# Antibody Fv designs against a Vibrio pilus formation protein

The target is the pilus formation protein N-terminal domain-containing protein from Vibrio, possibly a single domain of it.

Target sequence (residues unprefixed): MNFLSKLILPICLVTFSALGGQTIEPTSVTLTYGDSSISAEIGKDKKFAIIRNNDDEKLEFSGSVTKEYTDYIVDVLVIKDSKSNQSSSELKTTILVTKEQFDTLILIGGTNSEMFNITLK

Starting Fv (heavy chain H: and light chain L:, each numbered sequentially): VH: QVQLVQSGAEVKKPGASVKVSCKASGYTFTSYEISWVRQAPGQGLEWMGWIFPLFGRTSYNQKLQGRVTMTTDTSTSTAYMELRSLRSDDTAVYYCARENGPWFSGFAYWGQGTLVTVSS VL: DIVMTQSPDSLAVSLGERATINCKSSQSYNERYNQRFFVTWYQQKPGQPPKLLIYWNSKRASGVPDRFSGSGSGTDFTLTISSLQAEDVAVYYCQSQYGFTSTFGQGTKLEIK

A model of the two together, with the target as the first chain:
């Protein structure tokens, strides 16, 4: 490193390229459904999971985030039982999320009455 | 190292039930789906269903719906597949398998298989 | 449910020659929902569980030799062995995983000619 970094002196701000940590590493996935949202942290094993269980609904949200070159393959499982209207929804899918799509709503499924979107943060 | 170790071979009569176990090690058991796949002698692979241990959710092959139940015991990291109302054409090797990592990336880890023989 | 149809049912190829196995699905992905459709390939030798070869249509699993490749799009998918070796004698299966279900093709037996 030392002799090569000396040969590339202006580029030993190559520590700038060693700032590969500027590559966005997602930390959470947010599910948006109707006026509601829920966020799950991405673990070190690249998995996420969270349950919401209250008087209105039971919601299971899980999946994984795997880096493919500059993009992310995102697995999503949603199982939602609405207690207030006694309906249920389920979705199991895999999508591609590009770097440019970070912090955007990405439609992954649903019906005209309820759409499911994710946001990779 | 991911390992899936299955229970031993079984011989059953028609109408009985069988419950095959699959003990997992080397990974976080609740974070991965377990699928069950069977193979009759000289035949191809047939997917039976999966279970997600974290939520206890299952999905079954429609051809087996009503006869199969998949469960887990998270305290022992063990998955179970029970097949009821056995017929002679249920004679097969039964495998448990785990996903590679991401979903839809195939089954990278397989148990050694459990032969279930159904005969009069 | 998705049907996966393999062809041929059996295949004999000389050592060092190319082997090609085809798999056709009855369904493809839903682009509106950013959904991806993935085909997986397995090798199975007698008395052994299947071994993962190719996933996500074309990605080689760890430890799989370069002579194995997967390709395809839409409903038509192909496993290619560019230069057949003796140890490649096996039955090969394609698989789809879609939504809450999974389906295997019927298998293709590969032999040395």
């Amino acid at each position: 490193m030392n002799f090569l970094s000396k040969l590339i002196l202006p580029i030993c701000l190559v520590t700038f390229s060693a700032l590969g940590g500027q590559t966005i590493e997602p930390t959470s996935v947010t599910l948006t459904y109707g006026d509601s949202s829920i966020s799950a942290e991405i673990g070190k094993d690249k998995k996420f999971a969270i349950i919401r269980n209250n008087d209105d609904e039971k919601l299971e949200f899980s999946g994984s985030v795997t880096k493919e070159y500059t993009d992310y393959i995102v697995d999503v499982l949603v199982i939602k039982d609405s207690k207030s209207n006694q309906s249920s929804s389920e979705l199991k899918t895999t999508i591609l999320v590009t770097k440019e799509q970070f912090d955007t709503l990405i439609l992954i499924g649903g019906t005209n009455s309820e759409m499911f979107n994710i946001t990779l943060k | 190292q991911v390992q899936l170790v299955q229970s031993g071979a079984e011989v059953k009569k028609p109408g009985a039930s069988v419950k095959v176990s699959c003990k997992a090690s080397g990974y976080t058991f609740t974070s991965y789906e377990i699928s069950w796949v069977r193979q009759a002698p000289g035949q191809g692979l047939e997917w039976m269903g999966w279970i997600f241990p974290l939520f206890g959710r299952t999905s079954y092959n429609q051809k087996l719906q009503g006869r199969v139940t998949m469960t887990t015991d998270t305290s022992t990291s063990t998955a179970y597949m029970e097949l009821r109302s056995l017929r002679s054409d249920d004679t097969a090797v039964y495998y448990c398998a785990r996903e590679n990592g991401p979903w839809f990336s195939g089954f990278a880890y397989w148990g050694q298989g459990t032969l279930v023989t159904v005969s009069s | 449910d998705i049907v996966m149809t393999q062809s041929p049912d059996s295949l004999a190829v000389s050592l060092g020659e190319r082997a090609t196995i085809n798999c056709k699905s009855s369904q493809s992905y839903n682009e509106r929902y950013n959904q991806r459709f993935f085909v997986t390939w397995y090798q199975q030798k007698p008395g052994q569980p299947p071994k993962l070869l190719i996933y996500w249509n074309s990605k080689r699993a760890s430890g799989v030799p370069d002579r194995f490749s997967g390709s395809g799009s839409g409903t038509d998918f192909t496993l290619t062995i560019s230069s057949l070796q003796a140890e490649d004698v096996a039955v090969y299966y394609c698989q789809s995983q879609y939504g809450f279900t999974s389906t295997f093709g019927q298998g293709t037996k590969l032999e040395i000619k």

All structures and binding effects here come from computation, not measurement.

## Trial 1: L:R32->W

L:R32->W is predicted to bind worse than the starting design, which remains the template, the best design so far. The arginine grazes target L107 and M115, while tryptophan reaches only L107. Nearby, L:Y33 loses its hydrogen bond to the G110 backbone and L:N34 leaves I106, suggesting that the bulky ring disturbs CDR-L1. H:W50 also loses K92.

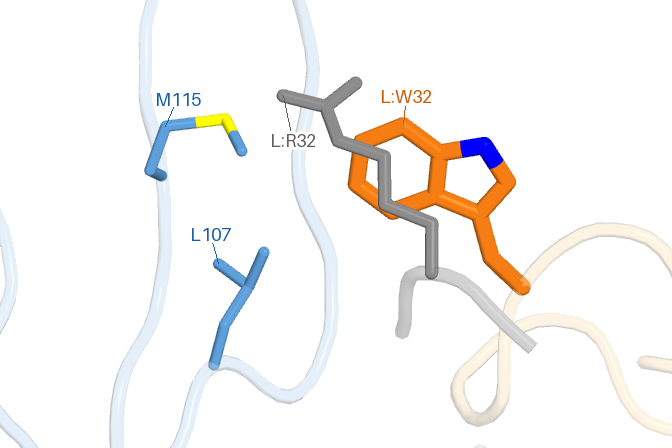
L:R32->W, with the old side chain gray, the new one orange, and target L107 and M115 blue. Each close-up shows one of several predicted models, with close polar atoms joined by dashes; the text goes by what most predictions agree on, which may be fewer bonds.

## Trial 2: H:E33->Y + L:Y33->L

With H:E33->Y + L:Y33->L, predicted binding is far worse. In the template, H:E33 forms a salt bridge with target K92, and L:Y33 lies against L107, I108 and G109. The variant cannot be placed reliably, so the cause could be the lost charge, the lost ring or both.

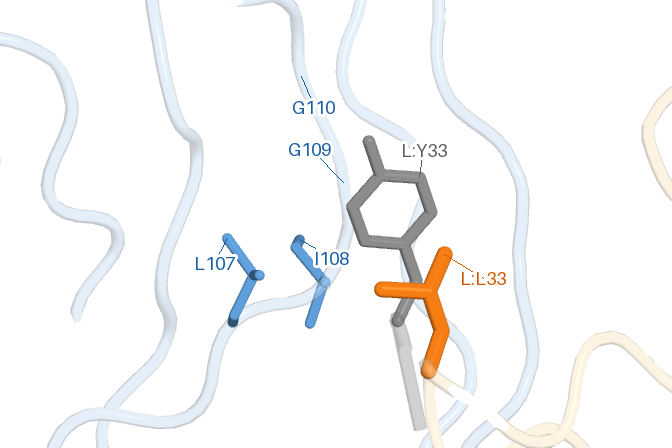
L:Y33->L beside target L107 to G110.

## Trial 3: H:F55->R + L:G99->Q

H:F55->R + L:G99->Q is predicted to bind far worse. No dependable complex emerges. Arginine may suit the partly nonpolar site of H:F55 (target I51, E60, S62 and L77) poorly, or glutamine may crowd the spot where L:G99 skims K92.

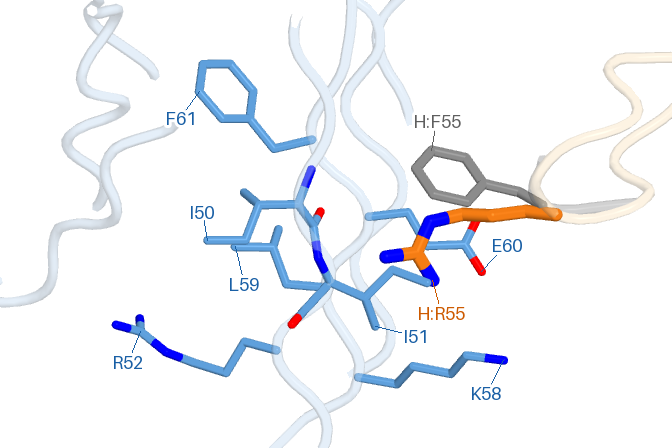
H:F55->R, overlaid on the template's pose, near target I50, I51, K58 and E60.

## Trial 4: H:F55->H + L:Y33->M

The prediction for H:F55->H + L:Y33->M is far worse binding. Histidine puts a smaller, more polar ring by target I51, and methionine removes the flat surface against L107 to G109. Either could matter, but the variant's placement is too uncertain to tell.

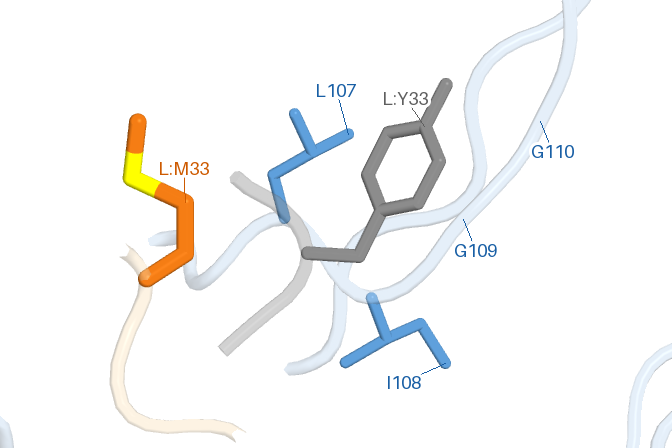
L:Y33->M, overlaid on the template's pose, with target L107 to G110.

## Trial 5: L:Y33->F

L:Y33->F is predicted to bind about as well as the template, which keeps its tyrosine. Phenylalanine preserves the packing against target L107, I108 and G109 but cannot hydrogen-bond to the G110 backbone. The hydroxyl therefore seems dispensable.

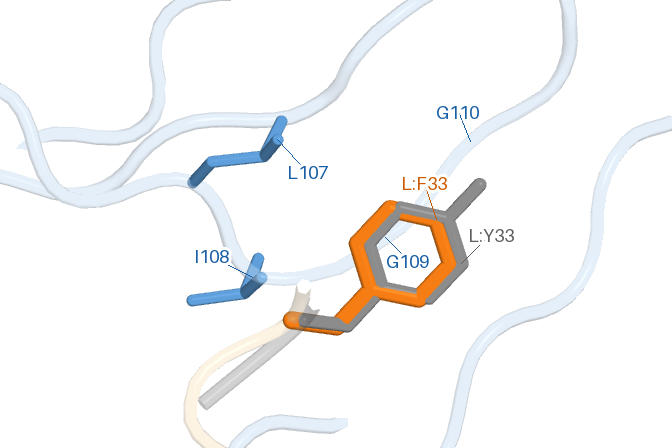
L:Y33->F alongside target L107 to G110.

## Trial 6: H:P102->A + L:G99->S

Together, H:P102->A + L:G99->S worsen predicted binding. Proline rests on target T66, whereas alanine only brushes I73 and D75. Serine, like glycine, hardly reaches K92. L:R36 gains a salt bridge to E68, but H:W50 loses K92, H:F52 loses L77 and H:R57 loses its bridge to D81, which may outweigh the gain.

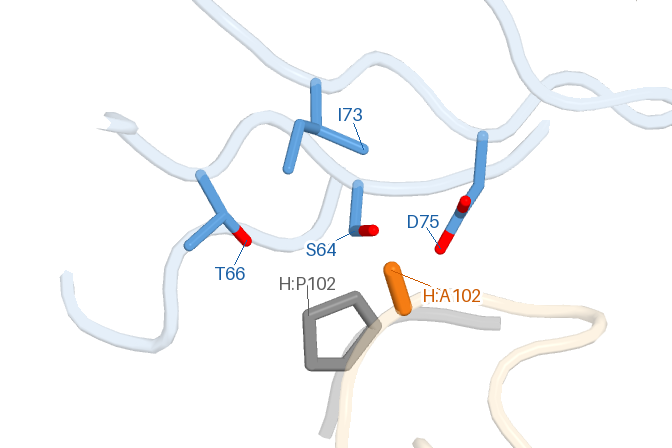
H:P102->A among target S64, T66, I73 and D75.

## Trial 7: H:Y32->D + L:F100->M

H:Y32->D + L:F100->M is predicted to bind better and becomes the template. Aspartate turns packing against target K47 into a salt bridge. The flexible methionine keeps phenylalanine's contacts with L77, E90 and K92, though not L91. Elsewhere, H:F52 loses L77, H:F55 loses S62 and H:R57 loses D81. The new charge pair is a plausible benefit, but neither replacement is tested alone.

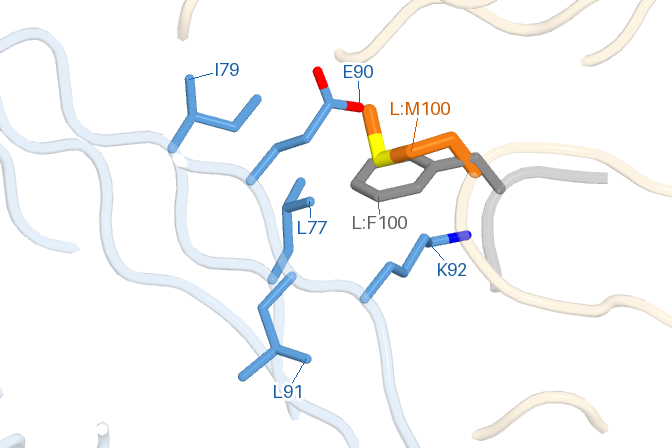
L:F100->M with target L77, I79, E90, L91 and K92.

## Trial 8: H:F52->N + L:Y33->I

The H:F52->N + L:Y33->I variant is predicted to bind worse than the new template. H:F52 sits against target S62, while asparagine merely grazes L77. Isoleucine meets G110 instead of L107 to G109. The binder shifts, and L:N34 loses I95, I106 and its hydrogen bond to the L107 backbone, so one or both rings may help hold the Fv in position.

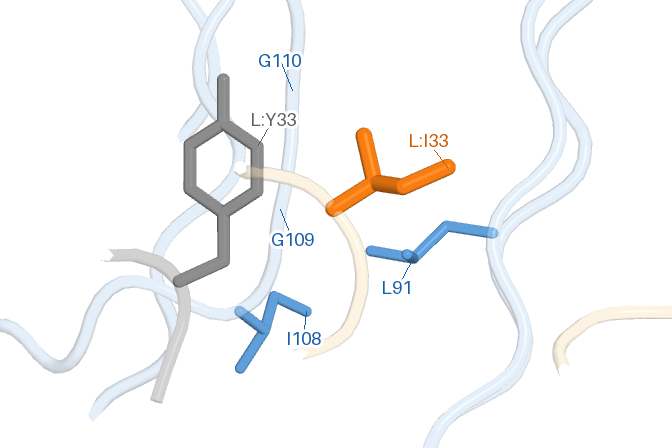
L:Y33->I near target L91 and I108 to G110, with the template overlaid on the variant's pose.

## Trial 9: H:F55->M

On its own, H:F55->M makes predicted binding worse. Methionine retains target I51 and E60 and adds K58, while H:F52 trades S62 for L77 and H:R57 regains D81. These contacts do not explain the decline. Perhaps a rigid ring fits this surface better than a flexible chain.

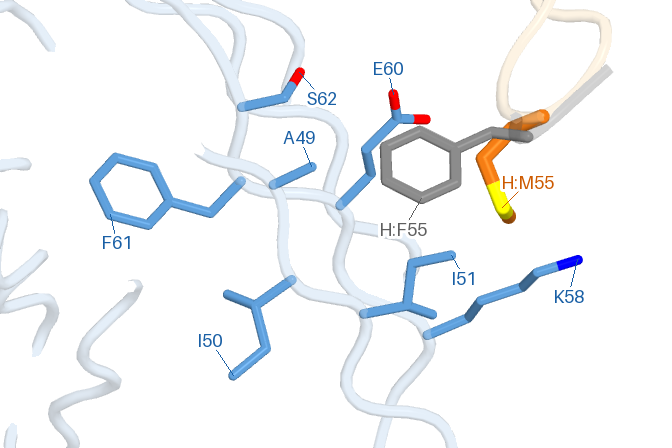
H:F55->M beside target I51, K58, E60 and S62.

## Trial 10: H:S31->E + L:Q97->F

For H:S31->E + L:Q97->F, far worse binding is predicted. Both original residues make only slight contact, H:S31 with target D45 and K47, and L:Q97 with K92. Glutamate might repel D45 and phenylalanine might crowd K92, but there is no trustworthy structure to check this against.

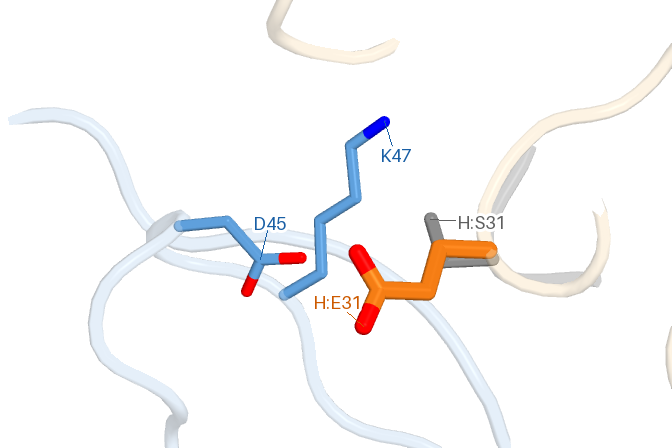
H:S31->E, overlaid on the template's pose, with target D45 and K47.

## Trial 11: L:R32->Y + L:G99->K

L:R32->Y + L:G99->K is predicted to bind worse. In this template L:R32 leans on target L107, whereas tyrosine finds no lasting contact. Lysine brings a positive charge near K92 while scarcely touching it. The heavy chain gains packing with K47, S62 and I73, but this apparently fails to offset H:W50 losing K92, L:N34 losing I106 and L:R36 losing its backbone hydrogen bond with T94.

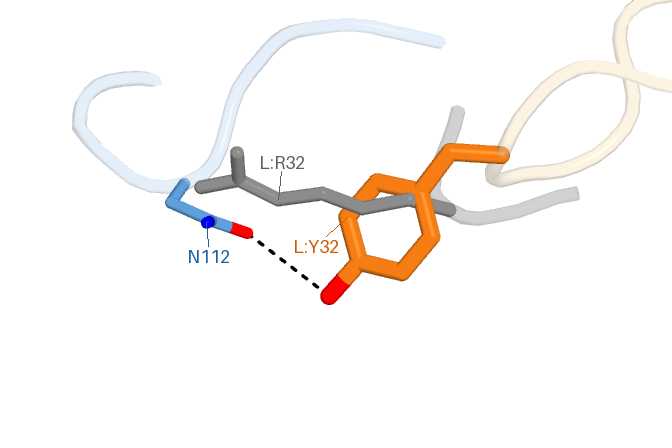
L:R32->Y and target N112, with the template overlaid on the variant's pose.

## Trial 12: H:W103->D + L:R36->K

With H:W103->D + L:R36->K, the Fv is predicted to bind better, and both replacements enter the template. H:W103, well packed in the starting design, by now only brushes target S64 and D75, so its ring may be cheap to lose. Aspartate just reaches T66. Lysine keeps the backbone hydrogen bond with T94 and the packing against L96, and adds I95.

Elsewhere, H:W50 gains L77 and L:Q97 settles against K92, while H:F104 loses T94 and L:N34 loses I95. The effects of the two replacements cannot be separated.

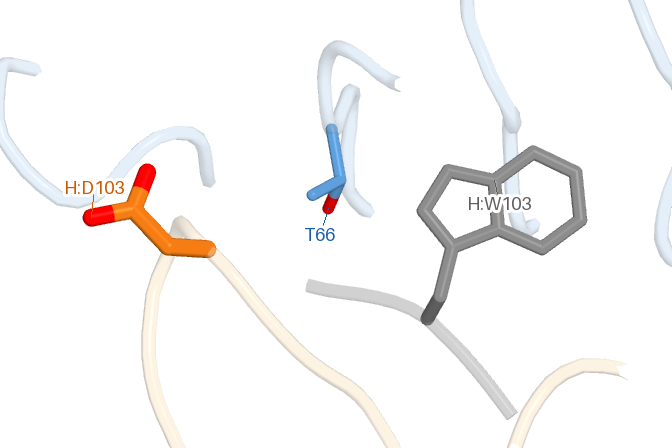
H:W103->D and target T66, with the preceding template overlaid on the variant's pose.

## Trial 13: L:W56->R + L:G99->P

L:W56->R + L:G99->P is predicted to bind far worse. Tryptophan covers target T66, E68 and I73; arginine keeps T66 and I73 and forms a salt bridge with E68. Proline, like glycine, only skims K92, but H:W50 and L:Q97 both lose their packing there, while L:N34 regains I95. The cost may come from losing the broad ring or from proline distorting CDR-L3.

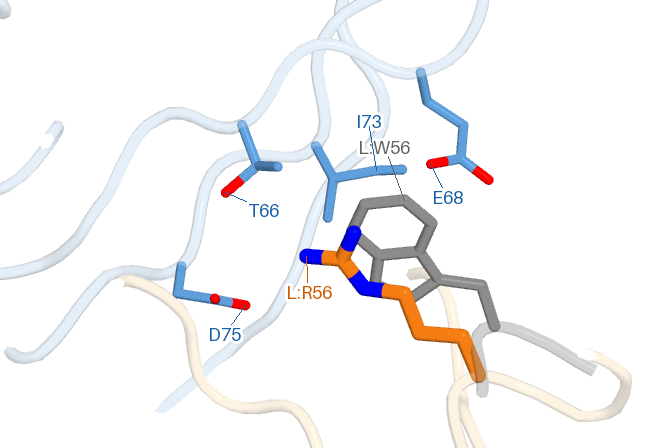
L:W56->R with target T66, E68, I73 and D75.

## Trial 14: H:S31->E

Alone, H:S31->E is predicted to bind worse. Where serine lightly touches target D45 and K47, glutamate puts a negative charge close to D45. Repulsion is the likely cause, even though H:F52 recovers L77 and L:Y33 its hydrogen bond to G110.

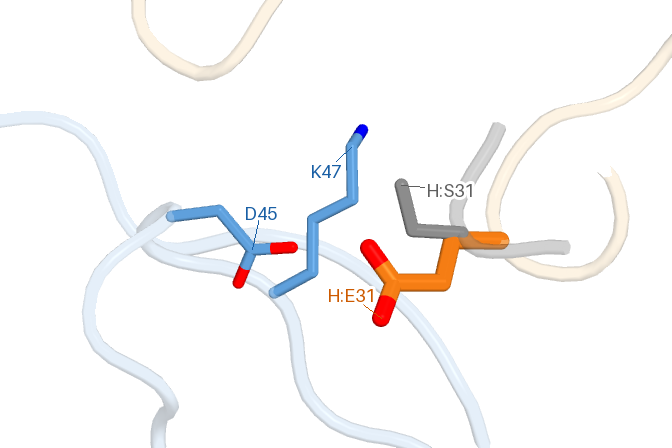
H:S31->E next to target D45 and K47.

## Trial 15: L:E31->P

L:E31->P is predicted to bind better and is kept. Neither residue has a stable contact with the target. However, L:Q35 now packs against target T93 and hydrogen-bonds to the I108 backbone, while L:Q97 loses its packing against K92. Proline may act indirectly, stiffening CDR-L1 in a shape that suits these strands.

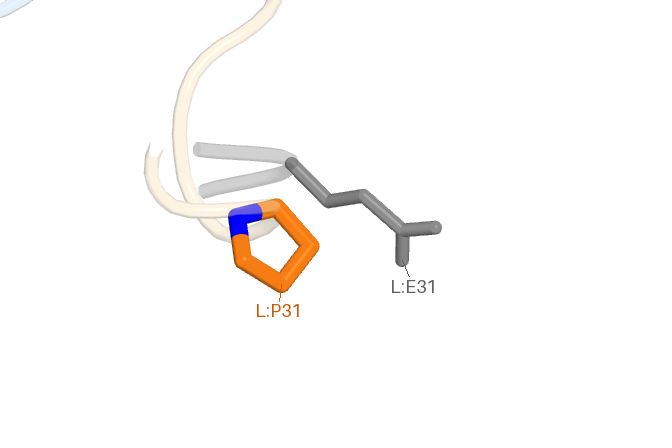
L:E31->P, with no target residue near enough to be drawn.

## The resulting design

The best design overall carries H:Y32->D + H:W103->D + L:E31->P + L:R36->K + L:F100->M and is predicted to bind far better than the start, with a confidently modelled interface.

Final sequence: VH: QVQLVQSGAEVKKPGASVKVSCKASGYTFTSDEISWVRQAPGQGLEWMGWIFPLFGRTSYNQKLQGRVTMTTDTSTSTAYMELRSLRSDDTAVYYCARENGPDFSGFAYWGQGTLVTVSS VL: DIVMTQSPDSLAVSLGERATINCKSSQSYNPRYNQKFFVTWYQQKPGQPPKLLIYWNSKRASGVPDRFSGSGSGTDFTLTISSLQAEDVAVYYCQSQYGMTSTFGQGTKLEIK

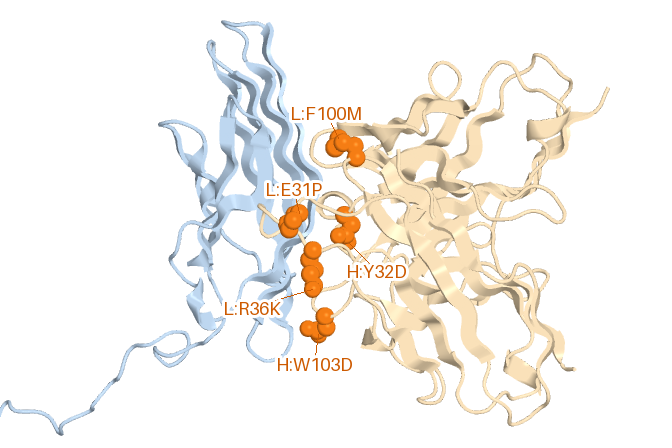
The whole complex, with the target pale blue, the binder pale orange and the replaced side chains as orange spheres.

## What this target wants from a binder

The predictions favor complementary charges: acidic H:D32 and H:E33 facing target K47 and K92, and basic H:R57 and L:K59 facing E60 and E68. Around K92, they favor nonpolar packing from H:W50 and L:M100, which also cover L77, and a hydrogen bond from L:Q97.

Aromatic rings appear to suit the strand surfaces. The clearest case is H:F55 against I51 and E60. At L:33, tyrosine or phenylalanine serves against L107 to G109. H:F52 on S62 and L:W56 on T66, E68 and I73 also look worth keeping, though they are only replaced in pairs.

In CDR-L1, the favored design has proline at L:31 and hydrogen bonds from L:N34, L:Q35 and L:K36 to the target backbone at L107, I108 and T94.

The predictions argue against glutamate at H:31 near D45 and aromatic residues at L:32. Glycine is the cautious choice at L:99, since every variant replacing it is predicted to bind worse, although each also carries another replacement.